# Mutating a nanobody against a bacterial cupin domain-containing protein

The target is a bacterial cupin domain-containing protein: MNIFRLQQLTAEQAAGGRRYLEFLRASSLSAGLYVLPVSAIDTQQPHTEDEVYYVVQGRGMVQVASENRAIEPGTTIFVPARVAHRFHTITEELVLLVFFAPAEGSRAAS

The starting nanobody, numbered sequentially along its chain, is: QVQLQESGGGLVQAGGSLRLSCAASGGTISTAYMGWFRQAPGKEREFVAASSWNGGDTYYADSVRGRFTISRDNAKNTVYLEMNSLKPEDTAVYYCAANRTQHLDYSVAREYEFWGQGTQVTVSS

Folding the sequences together gives this model.
Amino acid sequence: MNIFRLQQLTAEQAAGGRRYLEFLRASSLSAGLYVLPVSAIDTQQPHTEDEVYYVVQGRGMVQVASENRAIEPGTTIFVPARVAHRFHTITEELVLLVFFAPAEGSRAAS
Amino acid sequence: QVQLQESGGGLVQAGGSLRLSCAASGGTISTAYMGWFRQAPGKEREFVAASSWNGGDTYYADSVRGRFTISRDNAKNTVYLEMNSLKPEDTAVYYCAANRTQHLDYSVAREYEFWGQGTQVTVSS
Repeated sequence: MNIFRLQQLTAEQAAGGRRYLEFLRASSLSAGLYVLPVSAIDTQQPHTEDEVYYVVQGRGMVQVASENRAIEPGTTIFVPARVAHRFHTITEELVLLVFFAPAEGSRAAS
Repeated sequence: QVQLQESGGGLVQAGGSLRLSCAASGGTISTAYMGWFRQAPGKEREFVAASSWNGGDTYYADSVRGRFTISRDNAKNTVYLEMNSLKPEDTAVYYCAANRTQHLDYSVAREYEFWGQGTQVTVSS
């Protein structure tokens, strides 16, 4: 049984000191915790897999392609494969659950 | 587990050029964010260059912009640092680094999961 509790994930992410903590990987999906401090610059590139974000905590903006929207806790964001996106104008530290289908990187060209 | 091995360091005169290589094994760089860092004696490890997955974007520290070029050859599972117009202040141990996600601050050493052992570059005046 694979059970993941947010409190434990956030503690592990903080102890590791990296913005992103992958906590689940299967062939059909992967999941991680992405933490962006206030005013952080998000330099991510388009992913090769479909992606869903869930905003656990924090406030800011998300840009998907040319569209910008404010986000807050409880927001769910779908980003199709290969679509450029970034979080920006972060006014409260963002804590995001991130899901990829299929697993992150599995569709990247070699 | 990804393992990284740098090569191509050495002694060069100021104004000269060197090409560093970083060969990866135990994993593919085509799904990894790749970086180069350097550390001179008595100094903190500092960011030099980074390349996103598949080399879509490249980034450089201001001190090397225009002189250094990061590139990759995914077929050979190798990333390169072409260093031109070298200066004595470029003298350092150069490290290759990797992370298997694009969700990172590319300029921060702590963000990178895997590191090579480093290769010495010495630029004489």

All structures and changes in binding described here are computed predictions, not lab measurements.

## Isoleucine in place of Leu104, threonine in place of Asp105

This double CDR3 mutant is set against the starting nanobody, and its predicted binding is far inferior. No reliable complex emerges. The binder's Leu104 only grazes the target, whereas Asp105 lies against the target's Arg19 and forms a salt bridge with it. Neutral threonine cannot supply that charge, a plausible cause, though the two mutations can't be separated here. The starting design remains the running best.

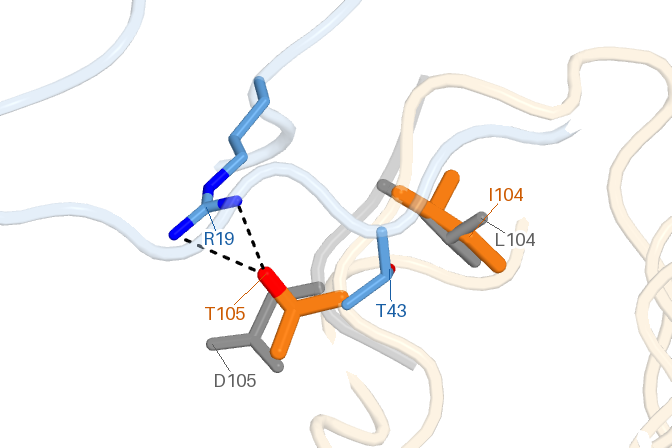
Isoleucine at 104 and threonine at 105 near Arg19 and Thr43, with old side chains gray, new ones orange and target residues blue. The close-ups each come from a single predicted structure, whose polar contacts are dashed; the text follows the consensus of the predictions, so the two can differ.

## Valine in place of Trp53, tryptophan in place of Tyr106

Should the binder carry both mutations, its predicted affinity falls. In CDR2, Trp53 rests on the target's Glu104 and Gly105, while the much smaller valine merely brushes the target's Ala108. In CDR3, the new tryptophan keeps tyrosine's contact with the target's Thr43 and adds a hydrogen bond to it. Either change could be responsible, and neither is kept.

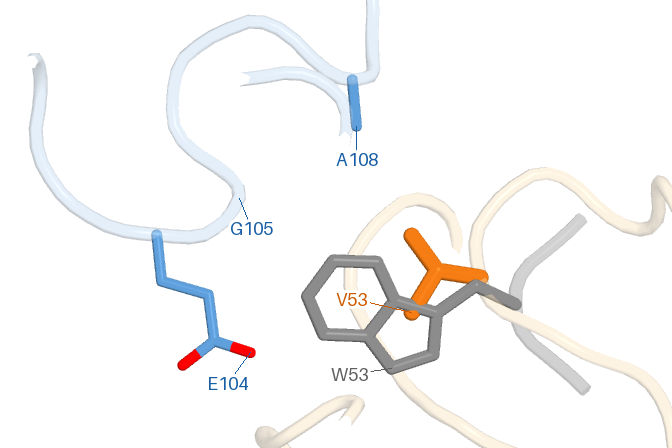
Valine in place of Trp53, with the target's Glu104, Gly105 and Ala108.

## Asparagine in place of both Ser30 and His103

With these asparagines present, the binder's predicted hold loosens drastically. The mutant has no dependable docking position. Ser30, in CDR1, hardly meets the target. His103, in CDR3, nestles among the target's Tyr20, Tyr34 and Phe100 and hydrogen-bonds to its Gln44, Glu51 and Tyr53. A small polar amide probably fills this aromatic pocket poorly, although a contribution from position 30 can't be excluded. Both mutations are dropped.

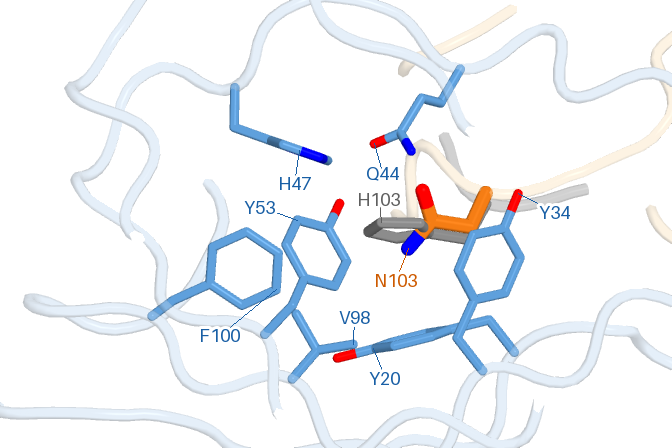
Asparagine in place of His103, among target residues including Tyr20, Tyr34, Gln44 and Phe100.

## Lysine in place of Ser52, histidine in place of Arg110

Against the target, this pair is predicted to make a much worse binder. Ser52, in CDR2, sits against the target's Gln45. Arg110, in CDR3, lies along the target's Gly17 and hydrogen-bonds through its backbone to Arg18. Lysine may crowd the first site, or histidine may fit the second badly, but there is no trustworthy pose to tell us. The running best stands.

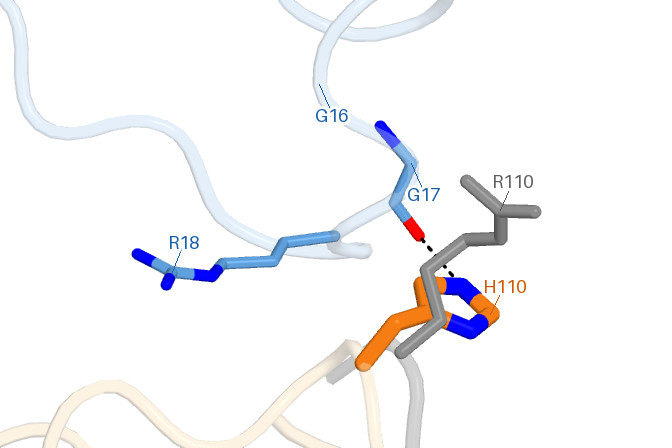
Histidine in place of Arg110, beside the target's Gly16, Gly17 and Arg18.

## Glycine in place of Asp105

Following this mutation, the modelled complex is far less stable. No convincing arrangement is found, and this time a single position is responsible. Glycine removes the side chain that both touches the target's Arg19 and pairs with its charge, and it may also make CDR3 floppier. Asp105 stays.

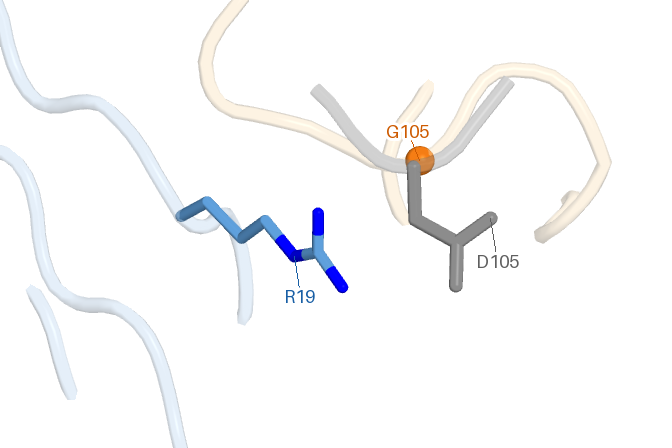
Glycine in place of Asp105, laid onto the earlier design's pose beside the target's Arg19.

## Histidine in place of Ser52

Compared with the running best, this mutant's computed binding is inferior. Histidine touches the target's Gln45 just as serine does, but over in CDR3, Asp105 no longer lies snugly against the target's Arg19. My inference is that the larger side chain shifts how the nanobody sits. Serine is retained.

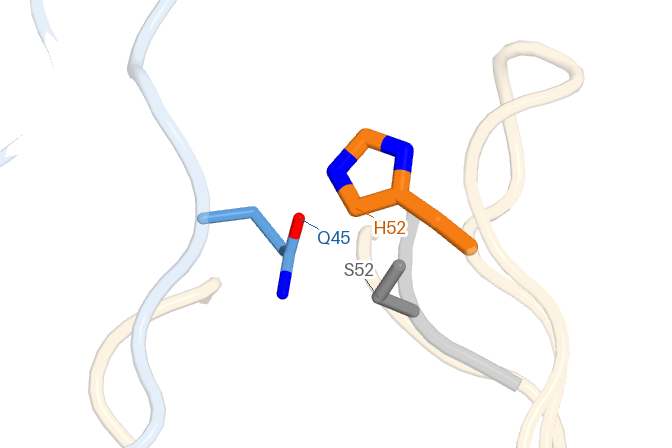
Histidine in place of Ser52, next to the target's Gln45.

## Tryptophan in place of Tyr106

If the binder carries this mutation alone, its affinity is expected to fall. Tryptophan again leans on the target's Thr43 and hydrogen-bonds to it, and the binder's Gln102 gains contact with the target's Gln44, so the contacts don't explain the decline. It also means valine at 53 need not be to blame for the earlier double mutant. Tyrosine stays.

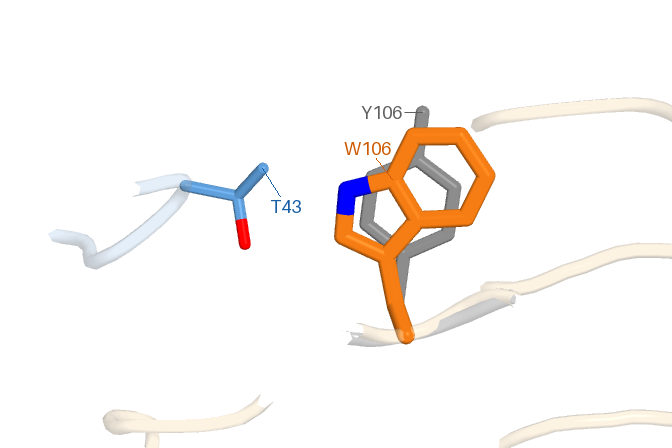
Tryptophan in place of Tyr106, against the target's Thr43.

## Asparagine in place of Asp105

Provided asparagine occupies this position, the modelled hold on the target loosens. Asparagine has nearly aspartate's shape and still rests against the target's Arg19, but it forms no salt bridge. The binder's Thr101 also trades its hydrogen bond with the target's Glu104 for simple contact. Since glycine fares much worse, shape and charge probably both contribute at 105. The mutation is discarded.

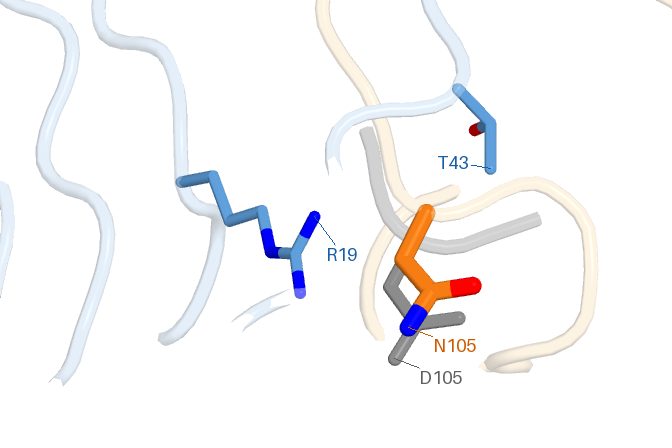
Asparagine in place of Asp105, with the target's Arg19 and Thr43.

## Methionine in place of Thr101, glutamine in place of Asp105

Together these make for a far worse binder in the prediction. The mutant can't be placed on the target with confidence. Thr101, in CDR3, touches the target's Tyr20 and hydrogen-bonds to its Glu104, a bond methionine's side chain can't reproduce. Glutamine gives up the charge facing the target's Arg19. That loss may be enough, so we learn little about methionine. Neither is carried forward.

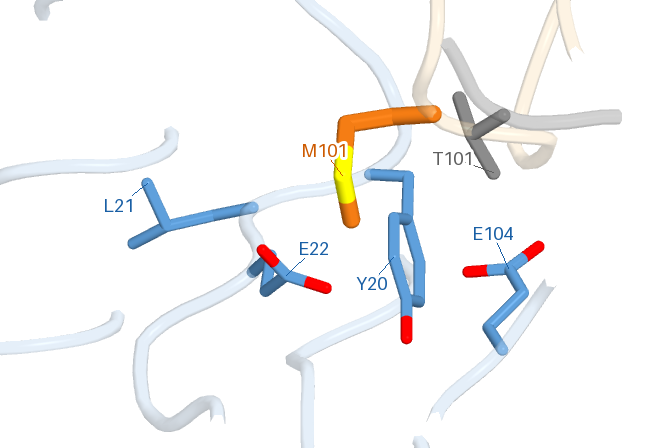
Methionine in place of Thr101, laid onto the earlier design's pose near the target's Tyr20 and Glu104.

## Lysine in place of Gln102

After this CDR3 mutation, the complex is predicted to be much less stable. No credible binding mode remains. Gln102 lies against the target's Gln45 and hydrogen-bonds to the backbone of its Pro46. Lysine is longer, positively charged and unable to accept hydrogen bonds with its side chain, any of which might suit this polar loop poorly. The running best is unchanged.

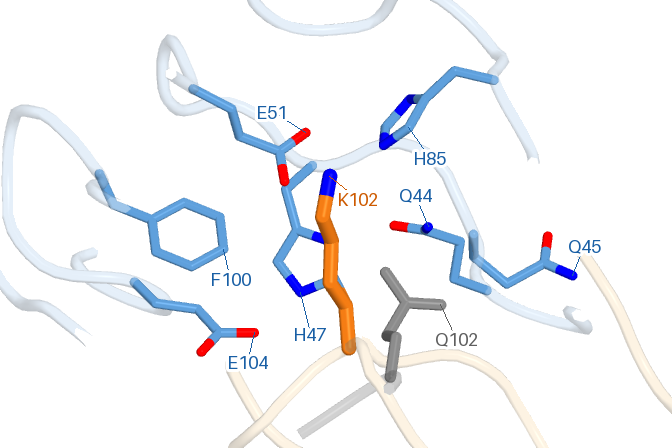
Lysine in place of Gln102, near target residues including Gln44, Gln45 and His47.

## Aspartate in place of Glu111

Set against the running best, this CDR3 mutant shows far inferior predicted binding. Its placement on the target becomes uncertain. Glu111 runs alongside the target's Arg19 and hydrogen-bonds to that residue's backbone. Aspartate has the same charge but is one carbon shorter, which suggests that length matters here. Glutamate is kept.

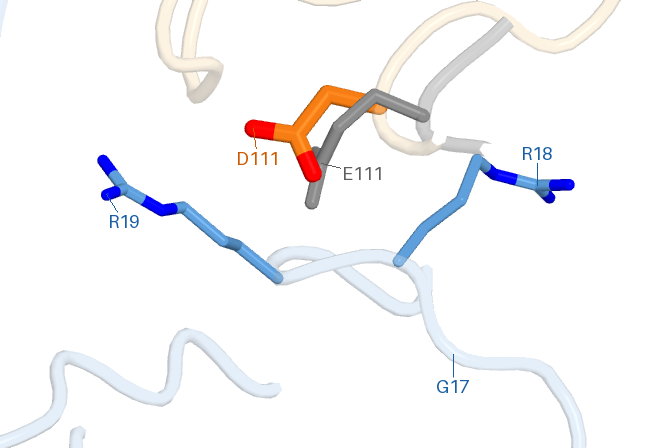
Aspartate in place of Glu111, by the target's Gly17, Arg18 and Arg19.

## Leucine in place of His103

Should the binder carry leucine here, its predicted affinity rises. Histidine's hydrogen bonds to the target's Gln44, Glu51 and Tyr53 disappear, but leucine keeps the contacts with Tyr20, Tyr34 and Phe100 and also presses against Gln44. The binder's Gln102 now touches the target's Gln44 too.

The pocket seems to reward hydrophobic filling more than polar bonding. Burying a polar group means stripping away its water, a cost hydrogen bonds don't always repay. That reading also fits the earlier mutant containing asparagine at 103. This design becomes the running best.

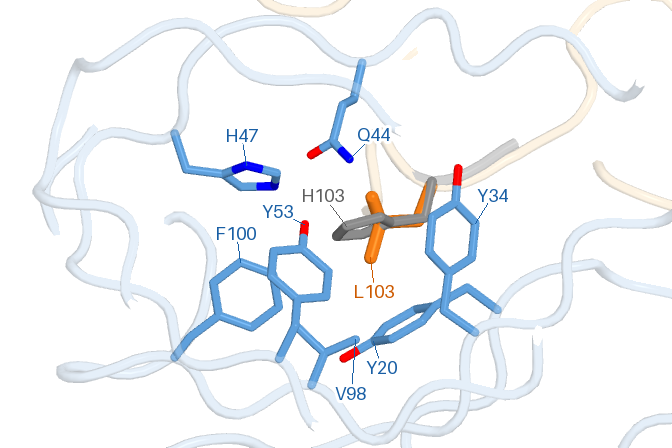
Leucine in place of His103, among target residues including Tyr20, Tyr34, Gln44 and Phe100.

## Arginine in place of Tyr112

With arginine at this CDR3 position, the computed hold on the target loosens sharply. No well-defined complex is obtained. Tyr112 only skims the target's Arg18 in the running best, so direct contacts explain little. Tyrosine may support the loop's shape, or another positive charge may be unwelcome near the target's arginines. The mutation is dropped.

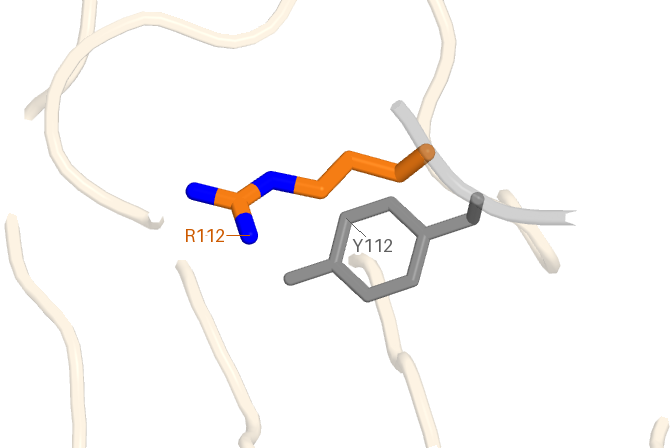
Arginine in place of Tyr112, with no target residue close enough to be drawn.

## Aspartate in place of Glu111, with Leu103 present

On this background, aspartate makes for a worse predicted binder. It still touches the target's Arg19 and bonds to its backbone, but loses glutamate's contact with Arg18. Elsewhere, the binder's Tyr59 and Leu104 gain hydrogen bonds to the target's Gln45 and Thr43 respectively, while its Trp53 leaves His47 and its Gln102 loses contact with Gln44 and a bond to Gln45's backbone. The shorter side chain may force the interface to readjust. The penalty is milder than before, but Glu111 stays.

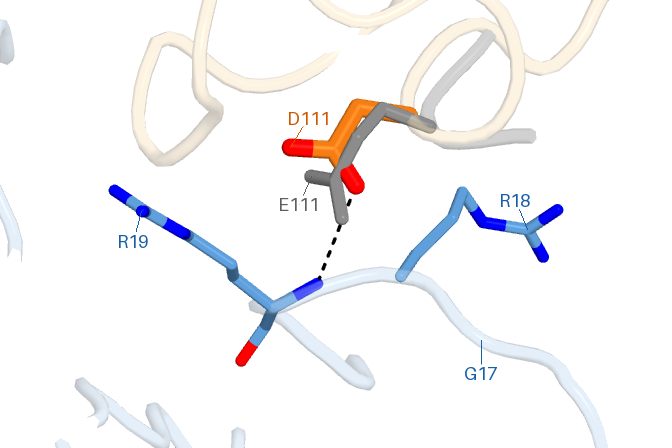
Aspartate in place of Glu111 in the Leu103 design, by the target's Gly17, Arg18 and Arg19.

## Aspartate in place of Gln102

Following this mutation, the modelled complex is more stable. Like glutamine in the running best, aspartate touches the target's Gln44 and hydrogen-bonds to the backbone of Gln45. It gives up close contact with Gln45 and a backbone bond to the target's Glu104, but now meets His47 and hydrogen-bonds to it. The binder's Leu104 gains a backbone bond to the target's Arg19, while its Thr31, Trp53 and Glu113 each lose contact with a target residue.

The gain comes despite a like charge nearby on the target's Glu104. A short hydrogen-bond acceptor apparently suits the spot beside His47, consistent with lysine's poor showing. Asp102 joins Leu103 in the running best.

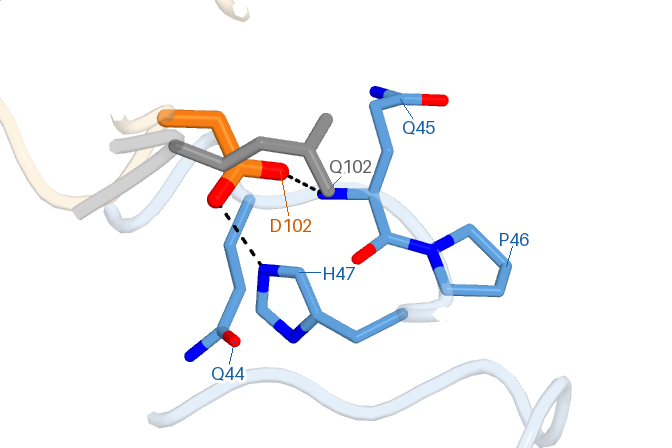
Aspartate in place of Gln102, with the target's Gln44, Gln45, Pro46 and His47.

## Serine in place of Asp57

When this CDR2 mutant is compared with the running best, its predicted binding is far inferior. It finds no reliable seat on the target. Asp57 hydrogen-bonds to the target's Gln45, and the shorter, uncharged serine may be unable to maintain that link. Aspartate is retained.

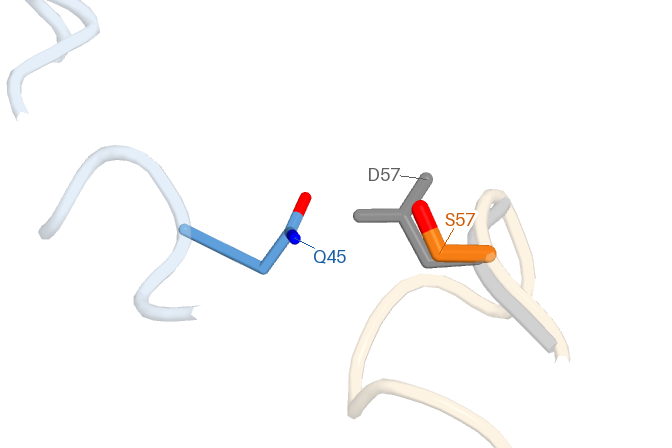
Serine in place of Asp57, laid onto the earlier design's pose by the target's Gln45.

## Leucine in place of Ala32, arginine in place of Trp53

If the binder carries both, its affinity is predicted to rise. Position 32, in CDR1, makes no lasting target contact with either side chain. Trp53 rests on the target's Gln45 in the running best, whereas arginine forms a salt bridge with the target's Glu104. The binder's Thr101 loses its hydrogen bond to that glutamate, and its Tyr112 gains a backbone bond to the target's Arg18.

The salt bridge is an appealing explanation, particularly as a positive charge could ease repulsion between the binder's Asp102 and the target's Glu104. Leucine might help indirectly, though, and neither mutation is tested alone. Both enter the running best.

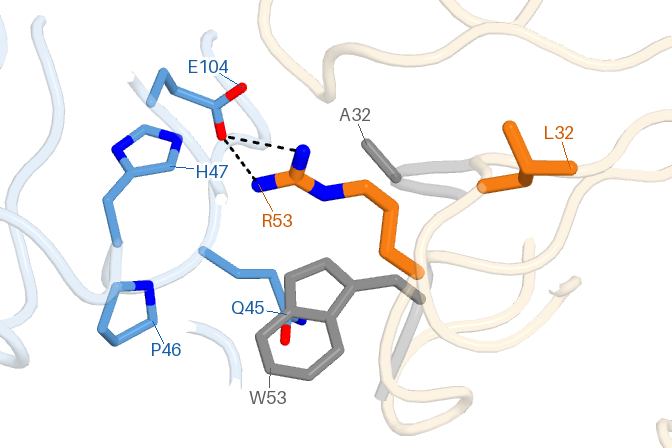
Arginine at 53 and leucine at 32, with the target's Gln45, Pro46, His47 and Glu104.

## Isoleucine in place of Leu104, phenylalanine in place of Tyr112

Provided both mutations are present, the binder's predicted hold loosens. Isoleucine preserves the backbone hydrogen bond to the target's Arg19. Phenylalanine loses the backbone bond to the target's Arg18 and makes only glancing contact. The hydroxyl it lacks isn't part of that bond, so a shift in the loop seems likely, and either mutation could cause it. Neither is kept.

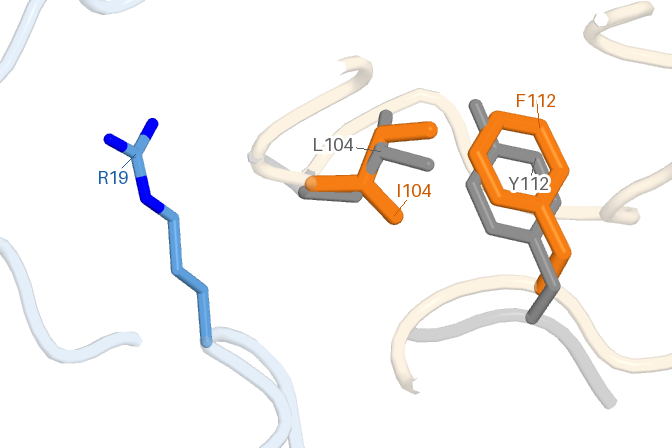
Isoleucine at 104 and phenylalanine at 112, with the target's Arg19.

## What this target wants from a binder

The overall best design carries Leu32, Arg53, Asp102 and Leu103. It has a confidently modelled interface and is predicted to bind far better than the starting nanobody.

Its sequence is: QVQLQESGGGLVQAGGSLRLSCAASGGTISTLYMGWFRQAPGKEREFVAASSRNGGDTYYADSVRGRFTISRDNAKNTVYLEMNSLKPEDTAVYYCAANRTDLLDYSVAREYEFWGQGTQVTVSS

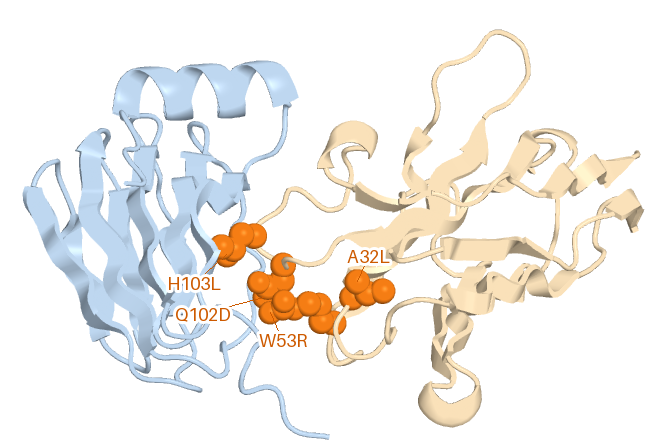
The whole final complex, with the target pale blue, the binder pale orange and the side chains that differ from the start as orange spheres.

CDR3 carries most of the interface. The predictions favor a hydrophobic side chain at binder position 103, against the target's Tyr20 and Tyr34, and a short acidic one at 102, bonding to the target's His47. They also favor aspartate at 105 for the salt bridge with the target's Arg19, and the full length of glutamate at 111 along Arg18 and Arg19. The binder's Leu104, Arg110 and Tyr112 make backbone hydrogen bonds to those same arginines, so preserving the loop's shape looks prudent.

In CDR2, the predictions favor keeping Asp57 bonded to the target's Gln45 and a small serine at 52. Arginine at 53, facing the target's Glu104, is supported only in combination with Leu32.

The changes to avoid, on these predictions, are removing the charge at 105, shortening 57 or 111, putting lysine at 102 or arginine at 112, and enlarging 52 to histidine or 106 to tryptophan. Extra hydrogen bonds are no guarantee of predicted affinity here: tryptophan at 106 adds one and fares worse, while leucine at 103 gives up histidine's and fares better.